Nanobody mutations at a charged surface of a mycobacterial sigma factor domain

A surface that mixes acidic, basic and greasy side chains poses a chemical problem: a binder must cover the nonpolar parts without leaving nearby charges buried and unpaired. The site considered here belongs to an RNA polymerase sigma factor 70 region 4 type 2 domain-containing protein from Mycobacteriaceae. All structures are computed, so every effect on binding is a prediction and not a measurement.

Target sequence: MVPSGGADQVKGALTQLSGRYRAMIYRSYYLGWTTAQIAADLGIDDDTVKGELHDALCALRAGLRSGAAQA

Starting nanobody: QVQLVESGGGLVQAGGSLRLSCAASGSSISSYQMGWYRQAPGKQREVVATSSSRGRTNYADSVKGRFTISRDNDKNTVDLQMNNLKPEDTADYYCRAARLDSDGDVLSYWGQGTQVTVSS

Folding the sequences together gives this model.
Amino acid sequence: MVPSGGADQVKGALTQLSGRYRAMIYRSYYLGWTTAQIAADLGIDDDTVKGELHDALCALRAGLRSGAAQA
Amino acid sequence: QVQLVESGGGLVQAGGSLRLSCAASGSSISSYQMGWYRQAPGKQREVVATSSSRGRTNYADSVKGRFTISRDNDKNTVDLQMNNLKPEDTADYYCRAARLDSDGDVLSYWGQGTQVTVSS
Repeated sequence: MVPSGGADQVKGALTQLSGRYRAMIYRSYYLGWTTAQIAADLGIDDDTVKGELHDALCALRAGLRSGAAQA
Repeated sequence: QVQLVESGGGLVQAGGSLRLSCAASGSSISSYQMGWYRQAPGKQREVVATSSSRGRTNYADSVKGRFTISRDNDKNTVDLQMNNLKPEDTADYYCRAARLDSDGDVLSYWGQGTQVTVSS
């Protein structure tokens, strides 16, 4: 069960992310892959994955702050 | 799209050095992971060295300490300095530019390759 209120803010922020960032968050958090596993799967280096995941999380946090302020 | 042209390959004696260069056009390499890969006859292509857009480099264990990758975003080039070359380094060497597309899949471009032959 996803908590009410907070879950709506997260879902909203996720849907506003670019497909690239949402896919990276999906790999890390839903699939539970390490950055090394993601890198091996995509055929790119681990540093590139770490940077993309960092940017994706920053964008998610920005969306959460924006949604909270409007509430 | 990015177009990549490798140069600098050739025949060299074991223990020698070569410098490979990859010139990119069509787009800046600043946002790409750049890399050098190699393929020996009858073998699968393998990673040799990579340079991330964020300034990190990585090397295959077999080339650490002998090869150095360097990127120049201003000249739009990536080079591979190969020192203390060994016969097992003989291969076609390919430049690759890679990044994630808008769907989160890898978009990559390859050069045509340059042949390196190391004689004993």

Numbering is sequential along each chain, without an antibody scheme. Mutations are always in the nanobody, and each variant is compared with the template, the best design so far.

Initially, the nanobody's CDR1 and CDR2 loops meet a largely acidic stretch of the target from Asp45 to Asp55. CDR3 lies against target Arg20, Arg27, Leu42 and Ile44.

Asn58→Asp + Leu100→Ile alters a CDR2 residue that grazes target Asp45 and a CDR3 residue resting on target Arg20 and Glu52. The variant is predicted to bind worse and has no reliable pose. The new carboxylate may repel Asp45, or isoleucine's branching may fit poorly.

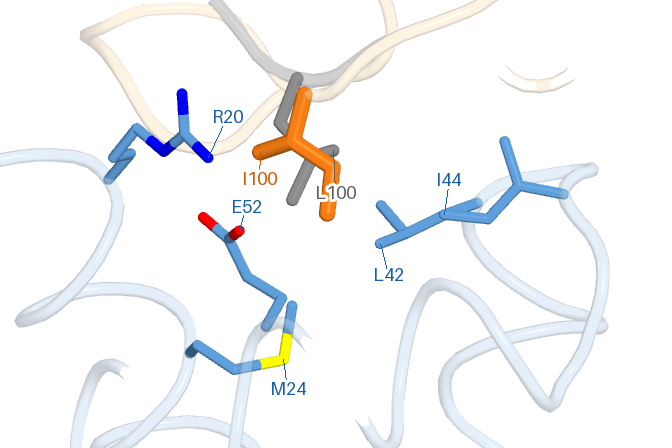
Leu100→Ile near target Arg20, Met24 and Glu52, with the old side chain gray, the new one orange and target residues blue. Throughout, dashed lines are the polar contacts of just the one model drawn; the text counts only contacts that most of the models share.

In Arg54→Phe + Gly104→Phe, the CDR2 arginine contacts target Gly51 and forms a salt bridge with Asp55, while the CDR3 glycine's backbone hydrogen-bonds to target Arg27. The modelled interface deteriorates, leaving the placement uncertain. Phenylalanine cannot form the salt bridge, and a ring at 104 may lack room.

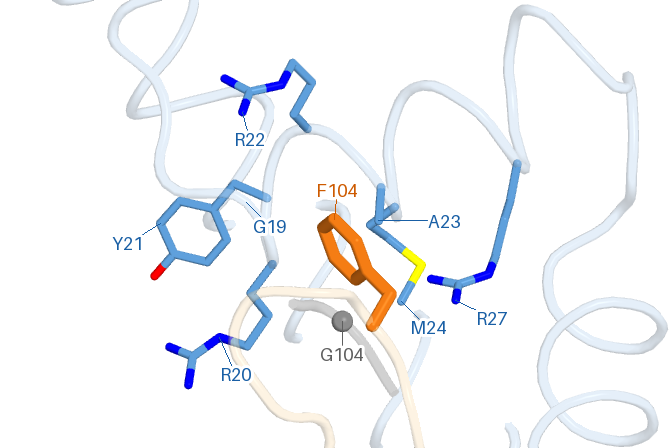
Gly104→Phe, overlaid on the template pose, near target Ala23, Met24 and Arg27.

Ser51→Arg + Ser52→Trp + Asp105→Tyr replaces, respectively, a residue without steady contact, a hydrogen-bond partner of target Asp47 and a marginal neighbor of target Arg27. It underperforms in silico, with no dependable pose. Tryptophan may be too bulky for the serine's polar niche.

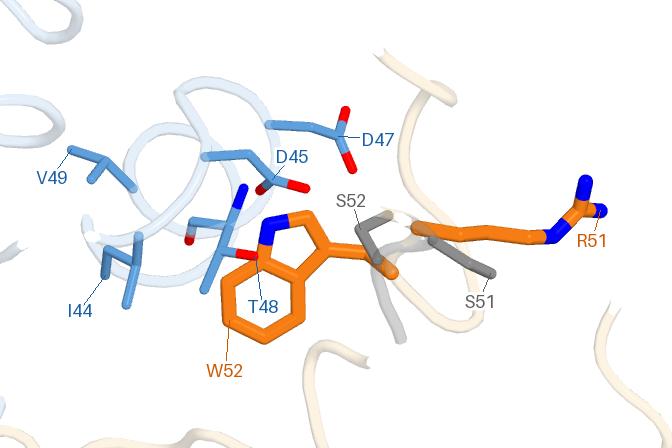
Ser52→Trp + Ser51→Arg, overlaid on the template pose, near target Asp45, Asp47 and Thr48.

Ser52→Val + Ser102→Gly changes the same partner of Asp47 and a residue whose backbone bonds to that of target Arg20. Predicted affinity is lower and the geometry unresolved. Valine lacks the bonding hydroxyl, and glycine may loosen CDR3.

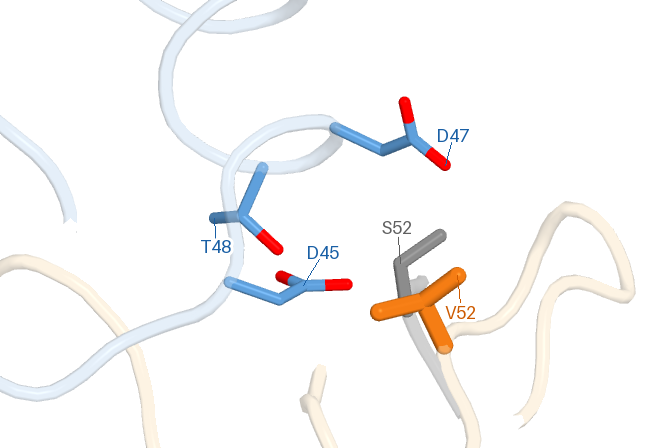
Ser52→Val beside target Asp45, Asp47 and Thr48.

Leu100→His + Asp101→Lys + Val106→Phe alters two neighbors of target Arg20 and a valine that packs against target Leu42 and Ile44. The modelled interaction gets weaker, and no clear pose emerges. Lysine near Arg20 or crowding at 106 could be responsible.

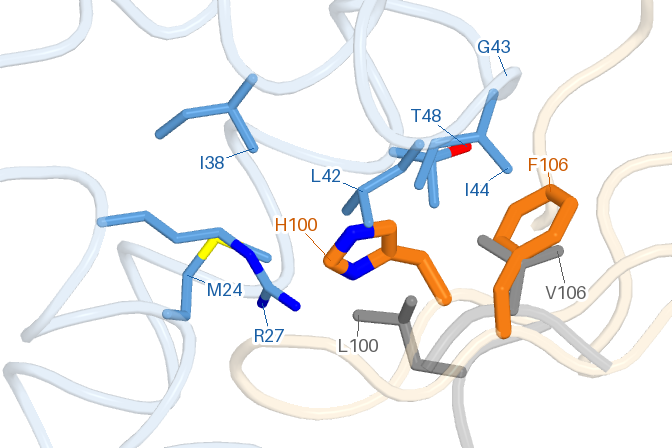
Leu100→His + Val106→Phe, overlaid on the template pose, near target Met24, Leu42 and Ile44.

Asp103→Phe + Gly104→Ser replaces an aspartate skimming target Gly19, Arg20 and Ala23, along with the glycine bonded to Arg27. The variant is predicted to bind worse, without settling into a pose. Even a small side chain at 104 may disturb the loop, although the phenylalanine is also suspect.

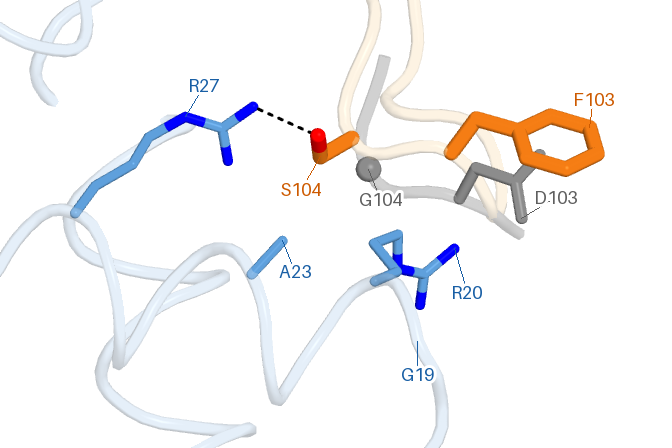
Gly104→Ser + Asp103→Phe near target Arg20, Ala23 and Arg27.

Asp101→Glu + Gly104→Val pairs a change at the fringe of target Arg20 with another at the Arg27 contact. Predicted affinity falls and the pose is unreliable. Since the first mutation preserves charge, the branched valine seems the likelier cause.

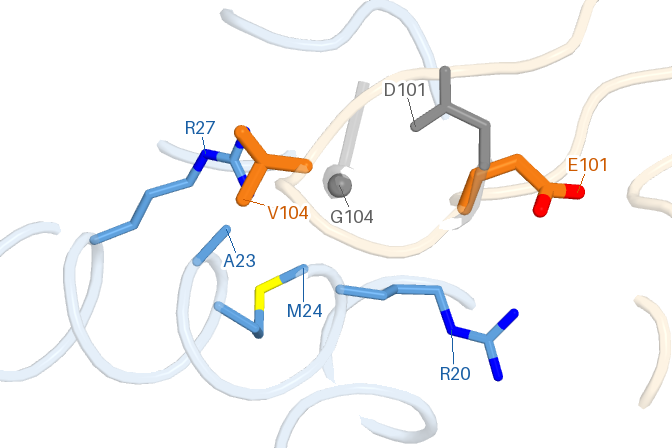
Gly104→Val + Asp101→Glu, overlaid on the template pose, near target Arg20 and Arg27.

In Gln33→Asn + Arg96→Gln + Leu100→Arg, the CDR1 glutamine packs on target Ile44 and hydrogen-bonds to Thr48 and the Asp45 backbone. The original arginine bonds to the target Gly43 backbone, and the leucine covers Arg20 and Glu52. This variant underperforms in silico and cannot be placed with confidence. The shorter side chains at 33 and 96 may no longer reach their partners.

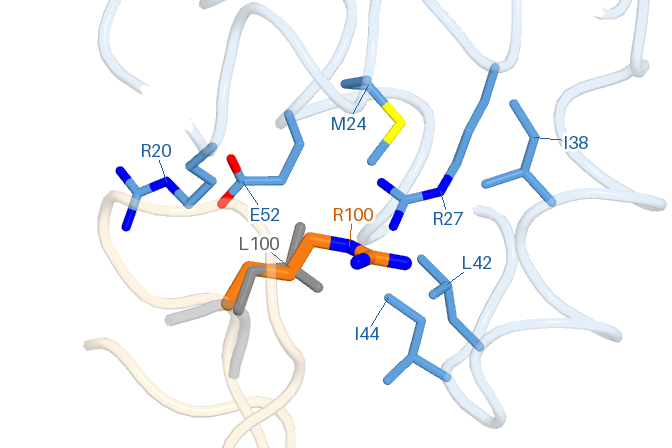
Leu100→Arg, overlaid on the template pose, near target Arg20, Met24 and Glu52.

Leu100→Phe + Asp101→Glu changes the leucine on target Arg20 and Glu52 and the aspartate that brushes Arg20. The modelled interface improves, and the variant becomes the template. Phe100 keeps the leucine's contacts and adds target Met24, Leu42 and Ile44, while Glu101 remains peripheral. The ring probably fills a nonpolar patch more completely, although the two mutations are not tested separately.

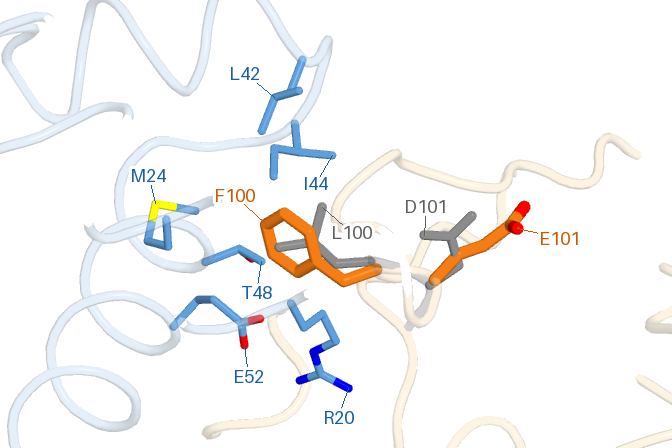
Leu100→Phe + Asp101→Glu with target Arg20, Met24, Leu42, Ile44 and Glu52.

Arg54→Gln + Phe100→Tyr + Asp105→Tyr alters the salt bridge to target Asp55, the ring on that patch and a weak contact with target Arg27. Predicted affinity is far lower, with no trustworthy pose. The lost charge or a hydroxyl forced against nonpolar residues could explain this.

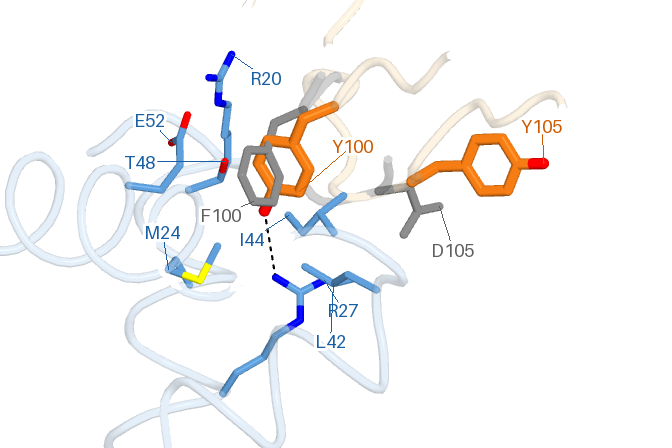
Phe100→Tyr + Asp105→Tyr near target Met24, Arg27, Leu42 and Ile44.

Phe100→Arg + Glu101→Trp + Asp103→Leu replaces the same ring and two acids lightly touching the target helix from Gly19 to Ala23. The modelled interaction gets much weaker and its geometry is undefined. Arginine would plausibly suit neither the nonpolar patch nor the adjacent target Arg20.

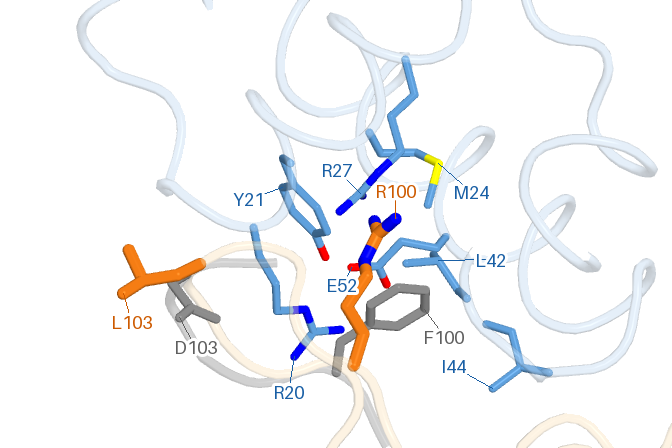
Phe100→Arg + Asp103→Leu, overlaid on the template pose, near target Arg20, Met24 and Leu42.

Ser31→Ile + Glu101→Ser + Ser102→Asn changes a CDR1 residue with no steady contact, a slight contact with target Arg20 and the backbone partner of Arg20. The variant outperforms the template in silico by a wide margin and replaces it. All three positions keep their previous roles, while nanobody Asn58 gains a hydrogen bond to target Asp47. These contacts do not explain so large a gain.

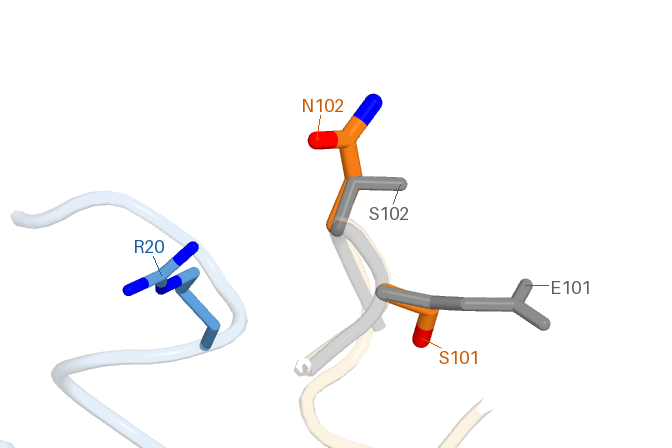
Ser102→Asn + Glu101→Ser beside target Arg20.

Ser52→Phe + Arg54→Ser + Gly104→Asn affects a serine now just brushing target Asp45 and Thr48, an arginine now bridging target Glu52 and Asp55, and the glycine at Arg27. It is predicted to bind far worse and has no credible pose. Serine cannot replace the salt bridges, and both other positions may be crowded.

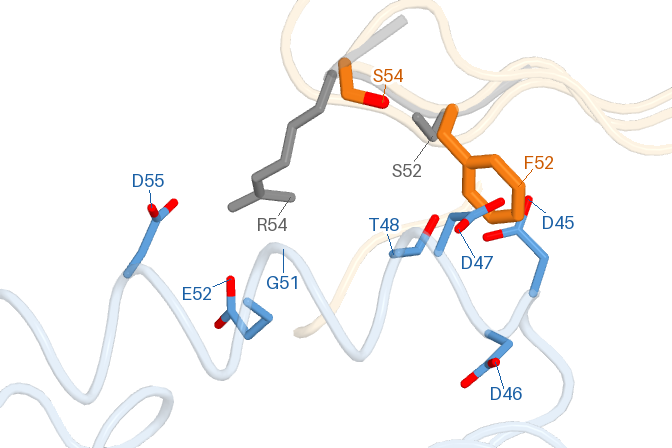
Arg54→Ser + Ser52→Phe, overlaid on the template pose, near target Thr48, Glu52 and Asp55.

Asp103→Ser + Gly104→Pro changes the light contact with target Gly19, Arg20 and Ala23 and the backbone bond to Arg27. The modelled interface deteriorates sharply, leaving no settled pose. Proline's rigid ring may prevent a loop shape that glycine allows.

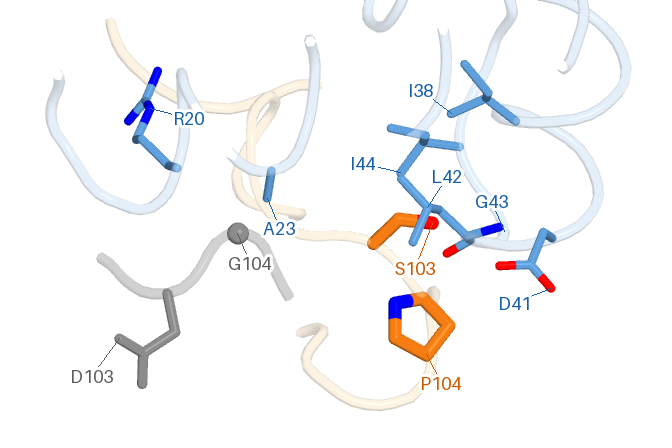
Gly104→Pro + Asp103→Ser, overlaid on the template pose, with target Arg20, Ala23 and Leu42.

Phe100→Ala + Gly104→Tyr + Val106→Ile alters both residues packing on target Leu42 and Ile44, plus the glycine at Arg27. Predicted affinity drops steeply and the placement is uncertain. Alanine probably leaves the patch uncovered, while tyrosine adds bulk where there was no side chain.

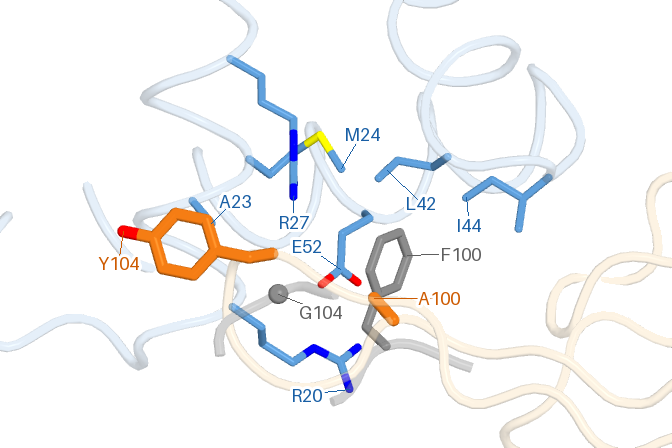
Phe100→Ala + Gly104→Tyr, overlaid on the template pose, near target Met24, Arg27 and Ile44.

Phe100→Leu + Ser101→Arg changes the ring on the nonpolar patch and a serine grazing target Arg20. The variant strongly underperforms in silico, with no reliable pose. Leucine covers less surface, but it supported a pose in the starting design, so repulsion between the new arginine and Arg20 may contribute.

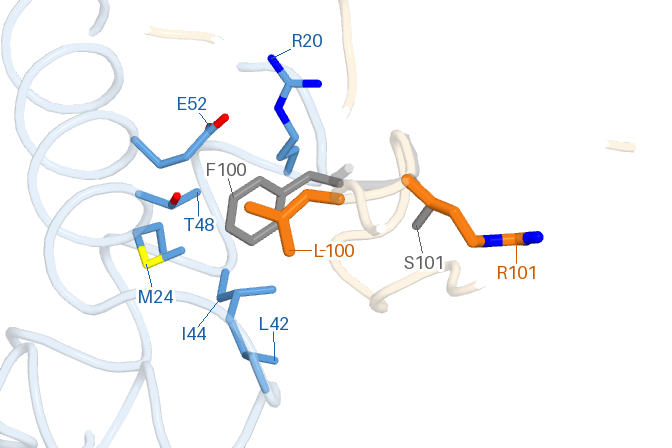
Phe100→Leu + Ser101→Arg near target Arg20, Met24 and Ile44.

Ser101→Ile + Asp103→Gly + Gly104→Pro replaces two marginal contacts around target Arg20 and the partner of Arg27. The modelled interaction is much weaker and the pose unresolved. A glycine at 103 apparently cannot make up for losing the one at 104.

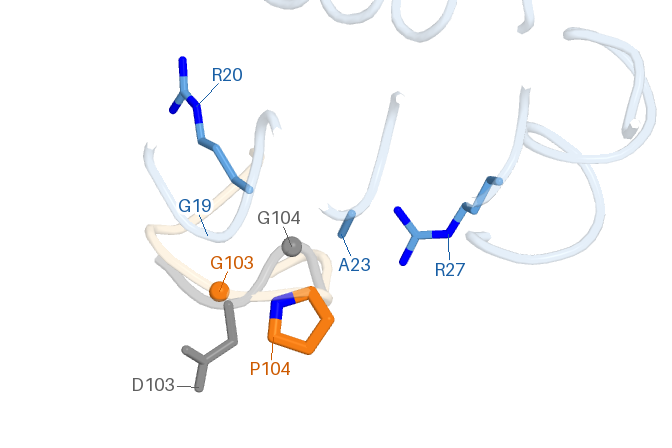
Gly104→Pro + Asp103→Gly near target Arg20, Ala23 and Arg27.

Ser52→Asn + Arg56→Tyr changes the serine near target Asp45 and Thr48 and a CDR2 arginine that packs against and ion-pairs with target Asp47. Predicted affinity is higher, and both mutations are kept. Asn52 hydrogen-bonds to Thr48, while Tyr56 retains the packing on Asp47 without the salt bridge. Nanobody Gln33 and Asn58 gain hydrogen bonds to Asp45, and Phe100 loses contact with Leu42. The richer polar network probably outweighs these losses, though neither mutation is isolated.

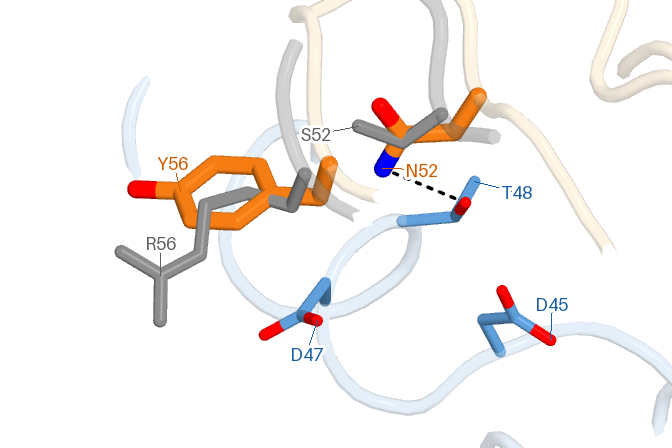
Ser52→Asn + Arg56→Tyr with target Asp45, Asp47 and Thr48.

This variant is the best overall, with a confidently modelled interface and far better predicted binding than the start. It carries Ser31→Ile + Ser52→Asn + Arg56→Tyr + Leu100→Phe + Asp101→Ser + Ser102→Asn.

Final nanobody: QVQLVESGGGLVQAGGSLRLSCAASGSSISIYQMGWYRQAPGKQREVVATSNSRGYTNYADSVKGRFTISRDNDKNTVDLQMNNLKPEDTADYYCRAARFSNDGDVLSYWGQGTQVTVSS

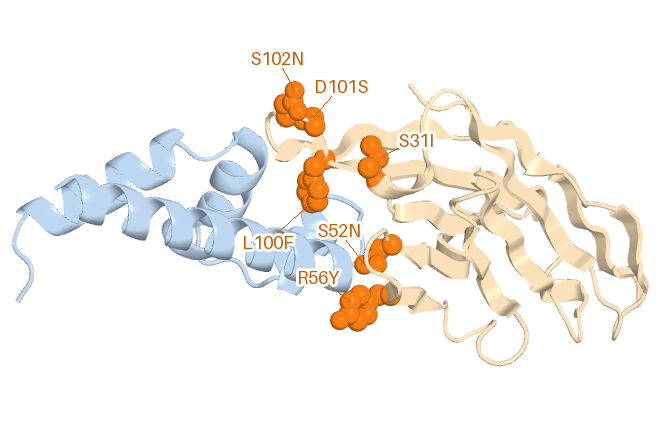
The final complex, with the target pale blue, the nanobody pale orange and side chains that differ from the start as orange spheres.

The predictions favor a binder that treats this surface in two parts. Around target Asp45, Asp47 and Thr48, they favor neutral hydrogen-bonding side chains (nanobody Gln33, Thr50, Asn52 and Asn58), with Tyr56 packed alongside. Nanobody Arg54 pairs with target Glu52 and Asp55, and Arg96 bonds to the Gly43 backbone. On the nonpolar patch, they favor Phe100 against target Met24 and Ile44 and a compact Val106 against Leu42 and Ile44. The backbones of nanobody Asn102 and Gly104 hold CDR3 to target Arg20 and Arg27.

The predictions disfavor any replacement tried for Gly104, loss of the charge at 54, nonpolar residues at 52, small or more polar residues at 100, and positive charge at 101. Because every variant combines mutations, these are recurring patterns and not isolated effects.